A nanobody against an Actinoplanes LppP/LprE lipoprotein

The nanobody covered a patch of the Actinoplanes LppP/LprE lipoprotein where loops and short helical stretches met a few strand residues, a surface rich in proline and alanine. All structures and binding outcomes described here came from computational prediction, and none was measured.

Target sequence: MTIPHLRVPRLLRHCAVAVTCLLPATAAVAHAAPQSPPPADETTTAPAPPAKLSPAQRKVLTDATRRFRDVDEALAAGYLATDQCVPGMGWHYAHPGLSAGDAIDPVWPEVLLYVPGRDGTPRLVGVEYFKADADQDLNTDTDRPTLFGHPFDGPMAGHEMPPGAPPMPAHYDLHVWLYLTNPAGQLTNENPRIICP

Starting nanobody: DVQLVESGGGLVQPGGSLRLSCAASGFTFDIAMVGWFRQAPGKEREFIGAILWSLGMRFYAVSEWGRFTISRDNSKNTLYLQMNSLRPEDTAVYYCAANPELSQFSEATVMYWGQGTLVTVSS

A model of the two together, with the target as the first chain:
Amino acid sequence: MTIPHLRVPRLLRHCAVAVTCLLPATAAVAHAAPQSPPPADETTTAPAPPAKLSPAQRKVLTDATRRFRDVDEALAAGYLATDQCVPGMGWHYAHPGLSAGDAIDPVWPEVLLYVPGRDGTPRLVGVEYFKADADQDLNTDTDRPTLFGHPFDGPMAGHEMPPGAPPMPAHYDLHVWLYLTNPAGQLTNENPRIICP
Amino acid sequence: DVQLVESGGGLVQPGGSLRLSCAASGFTFDIAMVGWFRQAPGKEREFIGAILWSLGMRFYAVSEWGRFTISRDNSKNTLYLQMNSLRPEDTAVYYCAANPELSQFSEATVMYWGQGTLVTVSS
């Protein structure tokens, strides 16, 4: 499955024009300025996208992942629980094959995020996309991925691990809170509603 | 020729600890999943945990969180299972398992098994 191509049709961005803007008469400054306003806020894939997905983008993700509300479906699809609940992020169920790869596919997140439900059954709260930092240098970001134009966070060191466990590699990630609203933002890594026991 | 040799099993008292080892050879670890399963008498073999070698990413069955830790020694191609706070229900044969190529890691999809090492937790 390829990432849906989100293209805003339309128009038209322009400078107006007016070649006449070339005059050193810039002093003329002002008078060229308020031509017709540009079209209403047509946010193209701007470099600083909003803190949330469009409804269509969100639907792509929820259509692809709602079956994983049943954690047995996630296990059957190859996701495995990692080691612990991370405050603000939940329990990470990671797909080893996707995590080892370089590709980011919106409908196949590398990680599913769970919290305990009232009956102890894992409750899906969001998804995470993950890419190991190719050079493992926290001071470079030349391979930073995006999802629908939203840049990943990082590069960052891995989570703290139990004593004697190998460290998680440096990586980029992006959390998408599809099923439990994050008041700090849908794409913000930490969700203050996630409390680990 | 892939070989997995477990060691470190034995008799231990409830509440005790034990460290199992799995010496692995015959494959390149750069994309391998290597891990542990166990089989208690009369039960199916169950997943305990695994490591994706290249990323050091570790996975555990949820029921074993906090008591069991997987680690590796790259210089010896050895996988370890540290088991703490052992209970009689942990009595089982413990198997090392490997998929030398990246693939799903479940009892049905494991490509190579060790012969197993018996852990007995006396009640």
């Amino acid at each position: 499955m390829t990432i849906p191509h989100l293209r805003v049709p339309r128009l038209l961005r322009h400078c107006a024009v007016a070649v006449t803007c070339l005059l050193p008469a810039t002093a003329a400054v002002a008078h060229a300025a308020p031509q017709s306003p540009p079209p209403a806020d047509e946010t193209t894939t701007a470099p600083a996208p909003p803190a949330k997905l469009s409804p269509a983008q969100r639907k792509v993700l929820t259509d692809a992942t709602r079956r994983f509300r049943d954690v047995d479906e996630a296990l059957a699809a190859g996701y495995l629980a990692t080691d612990q609940c991370v405050p603000g992020m939940g329990w990470h169920y990671a797909h080893p094959g996707l995590s080892a790869g370089d590709a980011i596919d919106p409908v196949w997140p590398e990680v599913l995020l769970y919290v305990p439900g009232r009956d102890g059954t894992p409750r899906l709260v969001g998804v995470e996309y993950f890419k190991a930092d190719a050079d493992q240098d926290l001071n470079t970001d030349t391979d930073r991925p995006t999802l629908f134009g939203h840049p990943f966070d990082g590069p960052m060191a891995g989570h703290e691990m139990p004593p004697g466990a190998p460290p998680m590699p440096a990586h980029y990630d992006l959390h998408v809170w599809l099923y439990l609203t994050n008041p700090a933002g849908q794409l913000t890594n930490e969700n203050p509603r996630i409390i680990c026991p | 020729d892939v070989q997995l040799v477990e060691s470190g099993g034995g008799l231990v008292q409830p509440g005790g600890s034990l460290r199992l080892s799995c010496a692995a050879s015959g494959f390149t670890f750069d994309i391998a999943m290597v891990g542990w399963f166990r089989q208690a008498p009369g039960k199916e073999r169950e997943f305990i945990g695994a490591i994706l070698w290249s990323l050091g990413m570790r996975f555990y069955a949820v029921s074993e969180w906090g008591r069991f830790t997987i680690s590796r020694d790259n210089s010896k191609n050895t996988l370890y299972l540290q088991m703490n706070s052992l209970r009689p229900e942990d009595t089982a044969v413990y198997y090392c398992a490997a998929n030398p190529e990246l693939s799903q890691f479940s009892e049905a999809t494991v490509m190579y098994w060790g012969q197993g090492t018996l852990v007995t937790v006396s009640s």

Numbering is sequential along each chain and follows no antibody scheme. At the start, the binder's CDR2 laid F59 across target L80, A81, T82, A94 and P96, set L55 and M57 against S99 and F130, and formed a salt bridge from R58 to D83. Each variant was made from the parent sequence, the best design up to that point.

The first variant, I51T with G56I, was predicted to bind far more weakly than the parent sequence. Both CDR2 residues had only grazed target P166, and the variant could not be placed reliably. Losing glycine may have strained the loop, or threonine may have loosened its internal packing.

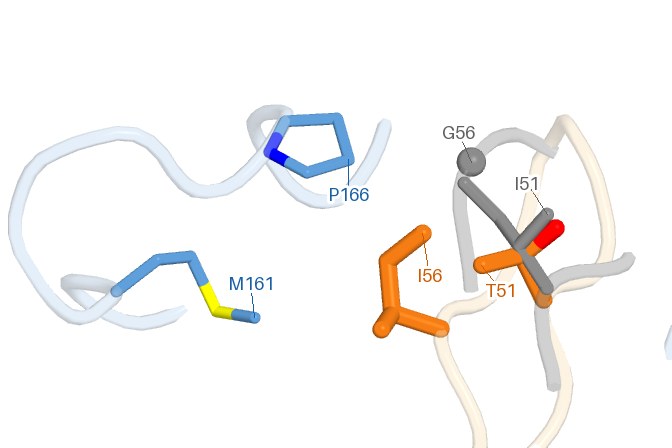
I51T and G56I overlaid on the parent pose near target M161 and P166, with old side chains gray, new ones orange and target residues blue. Each close-up shows one of several predicted models, with close polar atoms joined by dashes; the description keeps to bonds found in a majority of the models.

If tested, L52Y with G56V should come out far behind the parent sequence. Binder L52 had rested on target P96, and no convincing complex emerged after the change. Both mutations added bulk to CDR2, so either could have crowded it.

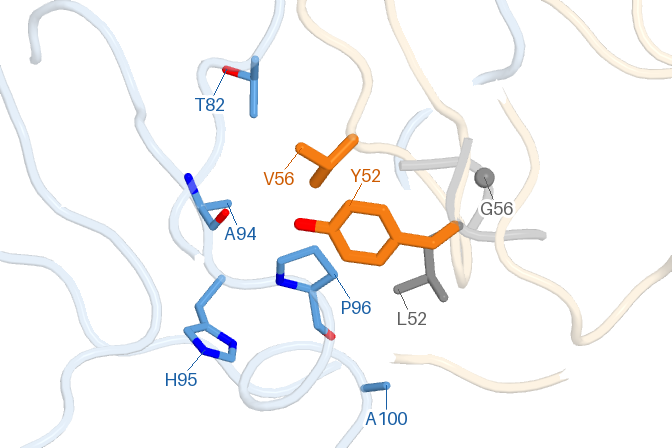
L52Y and G56V overlaid on the parent pose near target A94, H95 and P96.

F59I was predicted to reduce affinity sharply. The phenylalanine had reached from the target's L80 loop to A94 and P96, whereas isoleucine gave no dependable pose. A shorter side chain, branched next to the backbone, presumably could not cover that span.

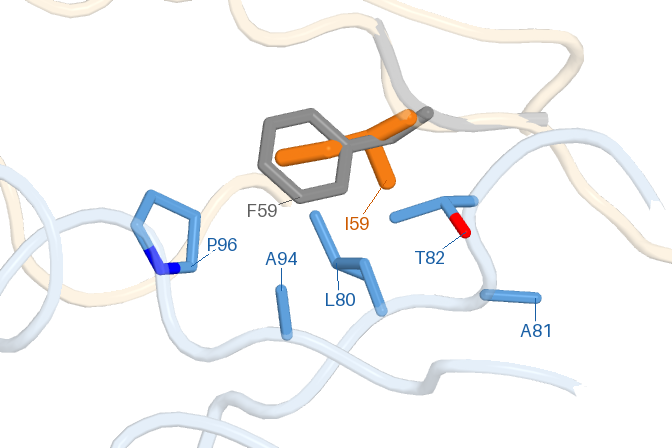
F59I overlaid on the parent pose among target L80, T82, A94 and P96.

L52W with M57V probably impaired binding severely, judging by the prediction. The leucine had touched target P96 and the methionine S99 and F130, but the variant's position was uncertain. Tryptophan may have been too large, valine too short, or both.

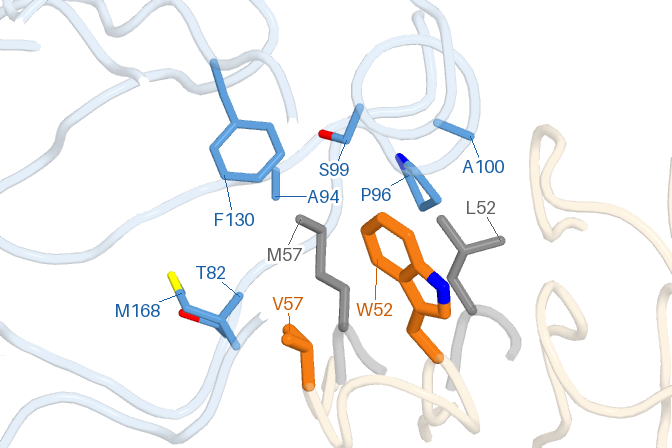
L52W and M57V with target P96, S99 and F130.

The affinity of L55M with F59Y was estimated to be far lower than that of the parent sequence. Binder L55 had sat against target S99, F130 and P169, and F59 between L80 and P96. With both packing sites altered and no reliable pose, the blame could not be divided.

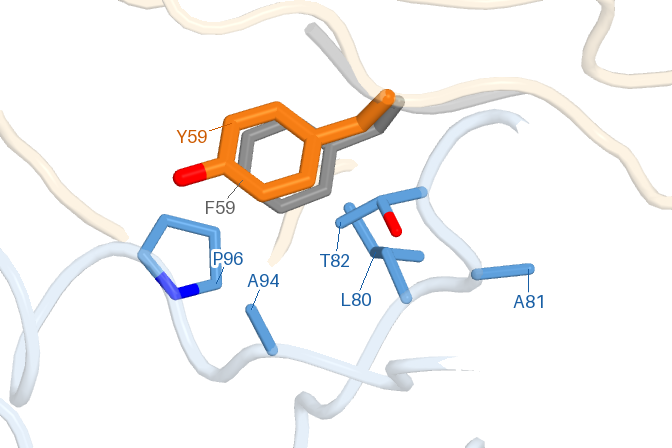
F59Y overlaid on the parent pose among target L80, T82, A94 and P96.

As a result of I31E, predicted affinity increased, and the mutation was carried forward. Neither residue at this CDR1 position held a steady contact with the target, and binder M57 lost its contact with target F130. Glutamate generally suits an exposed site better than isoleucine, but the contacts did not explain the gain.

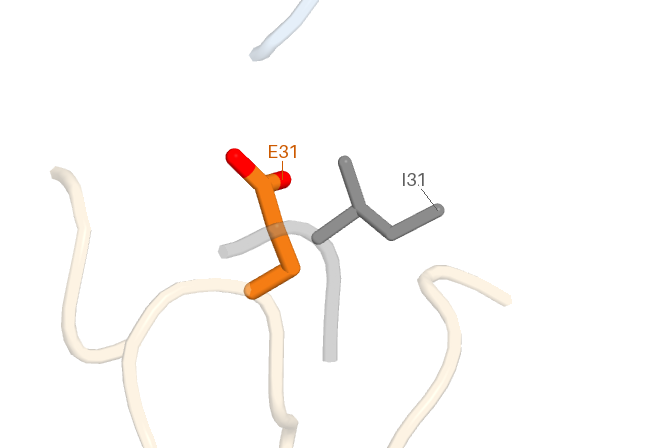
I31E, with no target residue near enough to be drawn.

Set against this new parent sequence, F59W was modelled as binding much more weakly. The phenyl ring had fitted against target L80, T82, A94 and P96, while tryptophan yielded no trustworthy complex. Aromatic character was evidently insufficient, and the indole was probably too big.

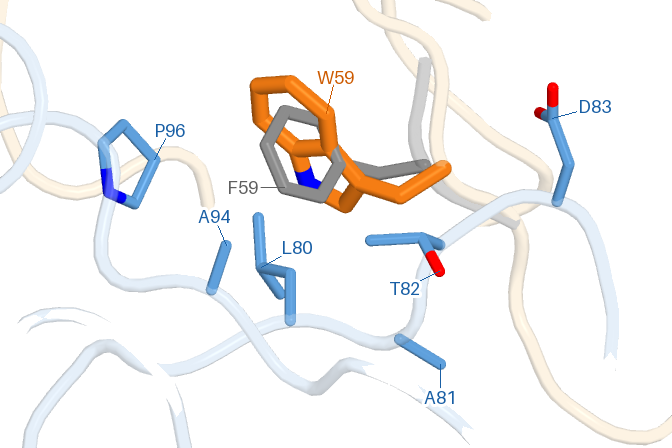
F59W overlaid on the parent pose among target L80, T82, D83 and P96.

L55T with F105V was expected to fall far behind the parent sequence. Binder L55 had packed against target S99, F130 and P169, while F105 in CDR3 had no lasting partner. The variant found no settled pose. Shortening the leucine was the more obvious suspect, although F105 may have supported its own loop.

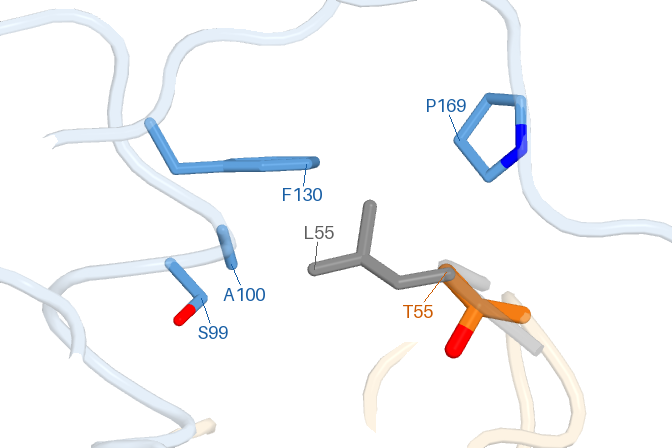
L55T with target S99, A100, F130 and P169.

F59M was predicted to roughly preserve affinity, and the parent sequence was retained. Methionine kept target L80 and T82 and added A81, but gave up A94 and P96. Elsewhere, binder I51 and R58 picked up target P166 and binder W53 reached P167, while L55 let go of F130 and P169. A flexible, unbranched nonpolar chain apparently allowed a different fit of similar quality.

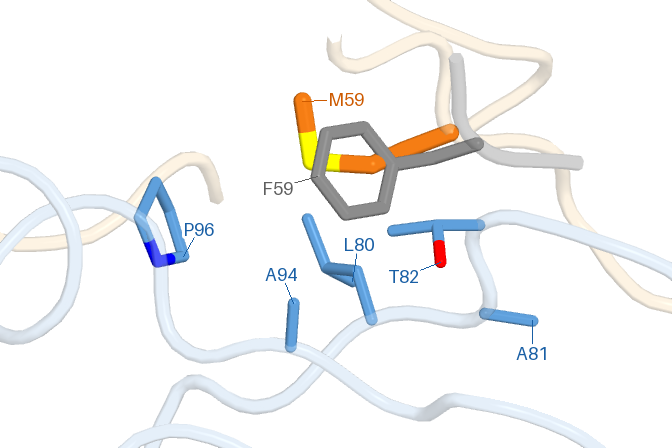
F59M with target L80, A81, T82, A94 and P96.

By the prediction, M57T probably did great harm to binding. Methionine had extended to target A94 and S99, and with threonine the binder could not be positioned with confidence. The short, branched, polar replacement likely lacked the reach.

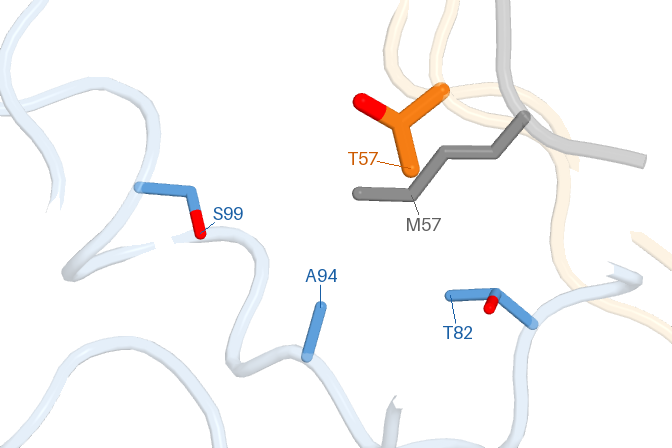
M57T with target T82, A94 and S99.

The W53D variant's affinity was estimated to be higher than that of the parent sequence, which it replaced. Aspartate touched target P166 as tryptophan had, suggesting that the large ring was unnecessary there. In CDR3, binder L102 left target A100 but formed a backbone-to-backbone hydrogen bond with G97, and the backbone of binder S103 bonded to target H95. The benefit may therefore have been indirect.

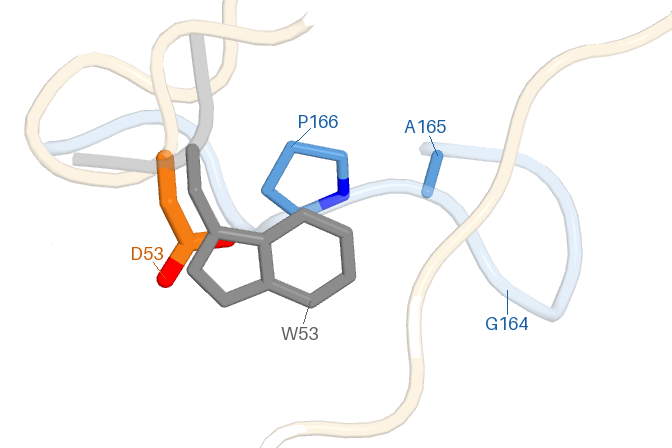
W53D with target G164, A165 and P166.

With M57W and L102M together, computed affinity decreased. Tryptophan kept target A94 and S99 and added F130, but M102 lost the backbone hydrogen bond to target G97 and made no steady contact in its place. Binder L55 also came off target A100. Those losses may have outweighed the extra packing, though neither mutation was tried alone.

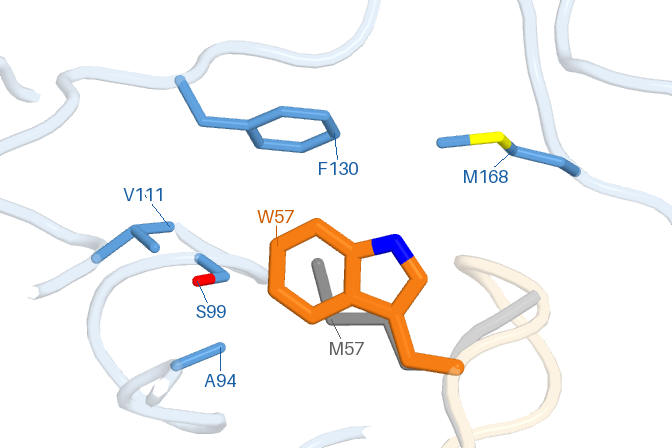
M57W with target A94, S99, V111 and F130.

F59Y, now on its own, was predicted to bind far more weakly than the parent sequence. Tyrosine still lay against target L80, T82, A94 and P96, losing only A81, which hardly accounted for so large a drop. Its hydroxyl may have been costly to bury on this mostly nonpolar patch.

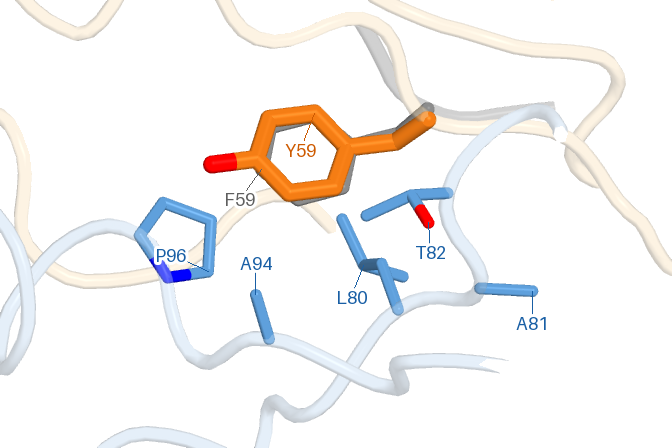
F59Y with target L80, A81, T82, A94 and P96.

In a test, L55Q would be expected to trail the parent sequence by a wide margin. Leucine had nestled among target S99, A100, F130 and P169, and glutamine produced no credible pose. An amide was presumably a poor partner for the phenylalanine and proline rings, consistent with the earlier threonine variant.

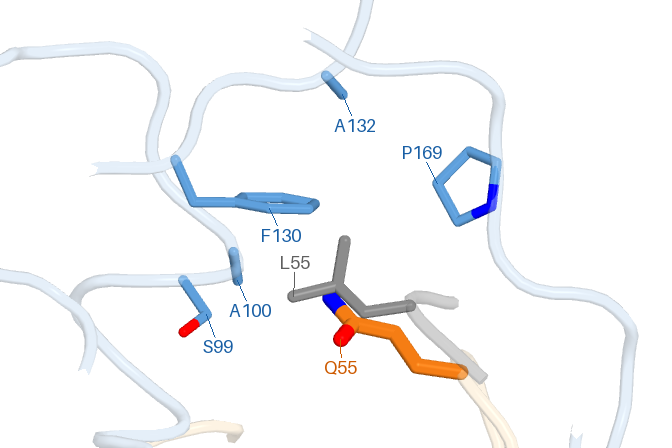
L55Q with target S99, A100, F130 and P169.

F59P with L102N was predicted to reduce affinity greatly. The parent had the F59 ring across the target's L80 to P96 patch and the L102 backbone bonded to G97, whereas the variant had no well-defined placement. Proline removed the aromatic ring and may also have disturbed the backbone hydrogen bond next door, between binder Y60 and target A81. The asparagine's share remained unknown.

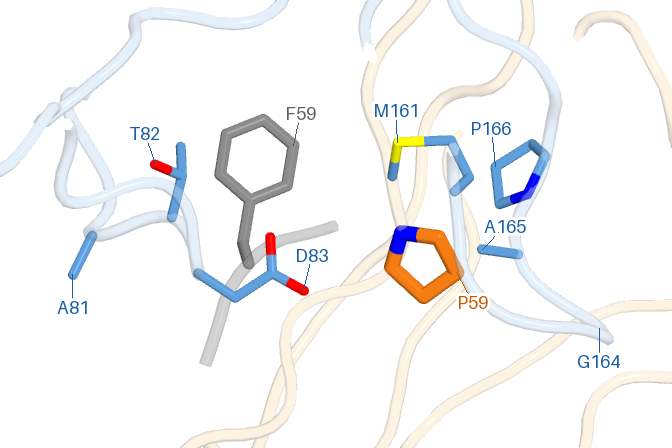
F59P overlaid on the parent pose near target A81, T82, D83 and P166.

L102P with E107V probably improved binding, according to the prediction, and both were kept. P102 traded the hydrogen bond with target G97 for packing against A100, and binder S103 lost its bond to H95. In return, binder Q104 hydrogen-bonded to the backbone of target A77 and lay against G78. Position 107 had no steady contact before or after. Proline may have stiffened CDR3 in a useful shape, but valine could also have contributed.

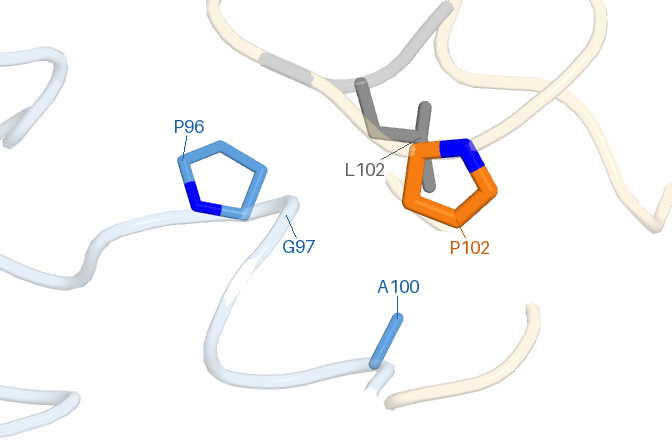
L102P with target P96, G97 and A100.

The affinity of F59I with Q104Y was estimated to be far below that of the updated parent sequence. The mutations removed the ring lying on target L80, T82, A94 and P96 and the glutamine bonded to A77, leaving no reliable complex. F59I had already been very damaging alone, so this said little about tyrosine at 104.

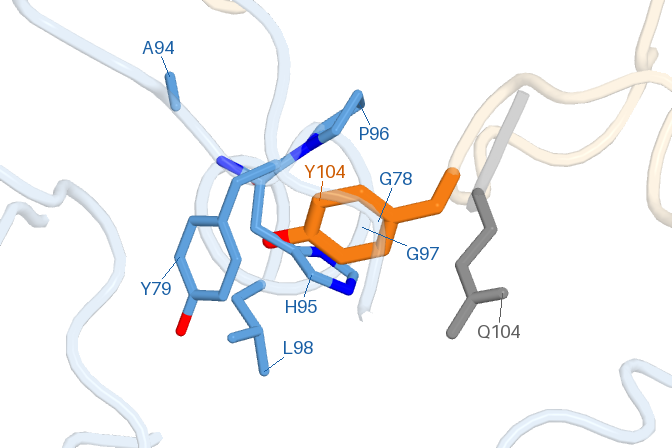
Q104Y overlaid on the parent pose near target G78, Y79 and H95.

The best design overall carried I31E, W53D, L102P and E107V, and was predicted to bind far better than the starting nanobody.

Final sequence: DVQLVESGGGLVQPGGSLRLSCAASGFTFDEAMVGWFRQAPGKEREFIGAILDSLGMRFYAVSEWGRFTISRDNSKNTLYLQMNSLRPEDTAVYYCAANPEPSQFSVATVMYWGQGTLVTVSS

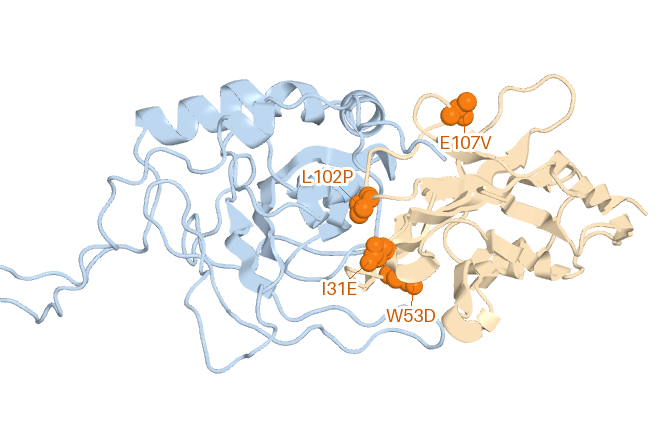
The whole final complex, with the target pale blue, the binder pale orange and side chains that differ from the start as orange spheres.

The predictions favored a closely fitted, nonpolar CDR2 face: F59 on target L80, T82, A94 and P96, L55 on S99, A100 and F130, and M57 on A94 and S99. At 59, only methionine matched phenylalanine, and isoleucine, tyrosine and tryptophan were each strongly disfavored, as were glutamine at 55 and threonine at 57. Enlarging binder L52, on target P96, or binder G56 also fared badly, though only paired mutations tested this.

Around that core, the favored design had aspartate at 53 beside target P166, proline at 102 on A100, and glutamate at 31 and valine at 107 without steady target contacts. Framework F47 covered target L80, and W65 covered T82 to Q84. Hydrogen bonds went to the target's backbone, from binder Y60 to A81, from Q104 to A77, and from R58, no longer paired with D83, to P163 and G164. On these predictions, a binder should keep the size and shape of its central hydrophobic side chains and look for gains at the rim.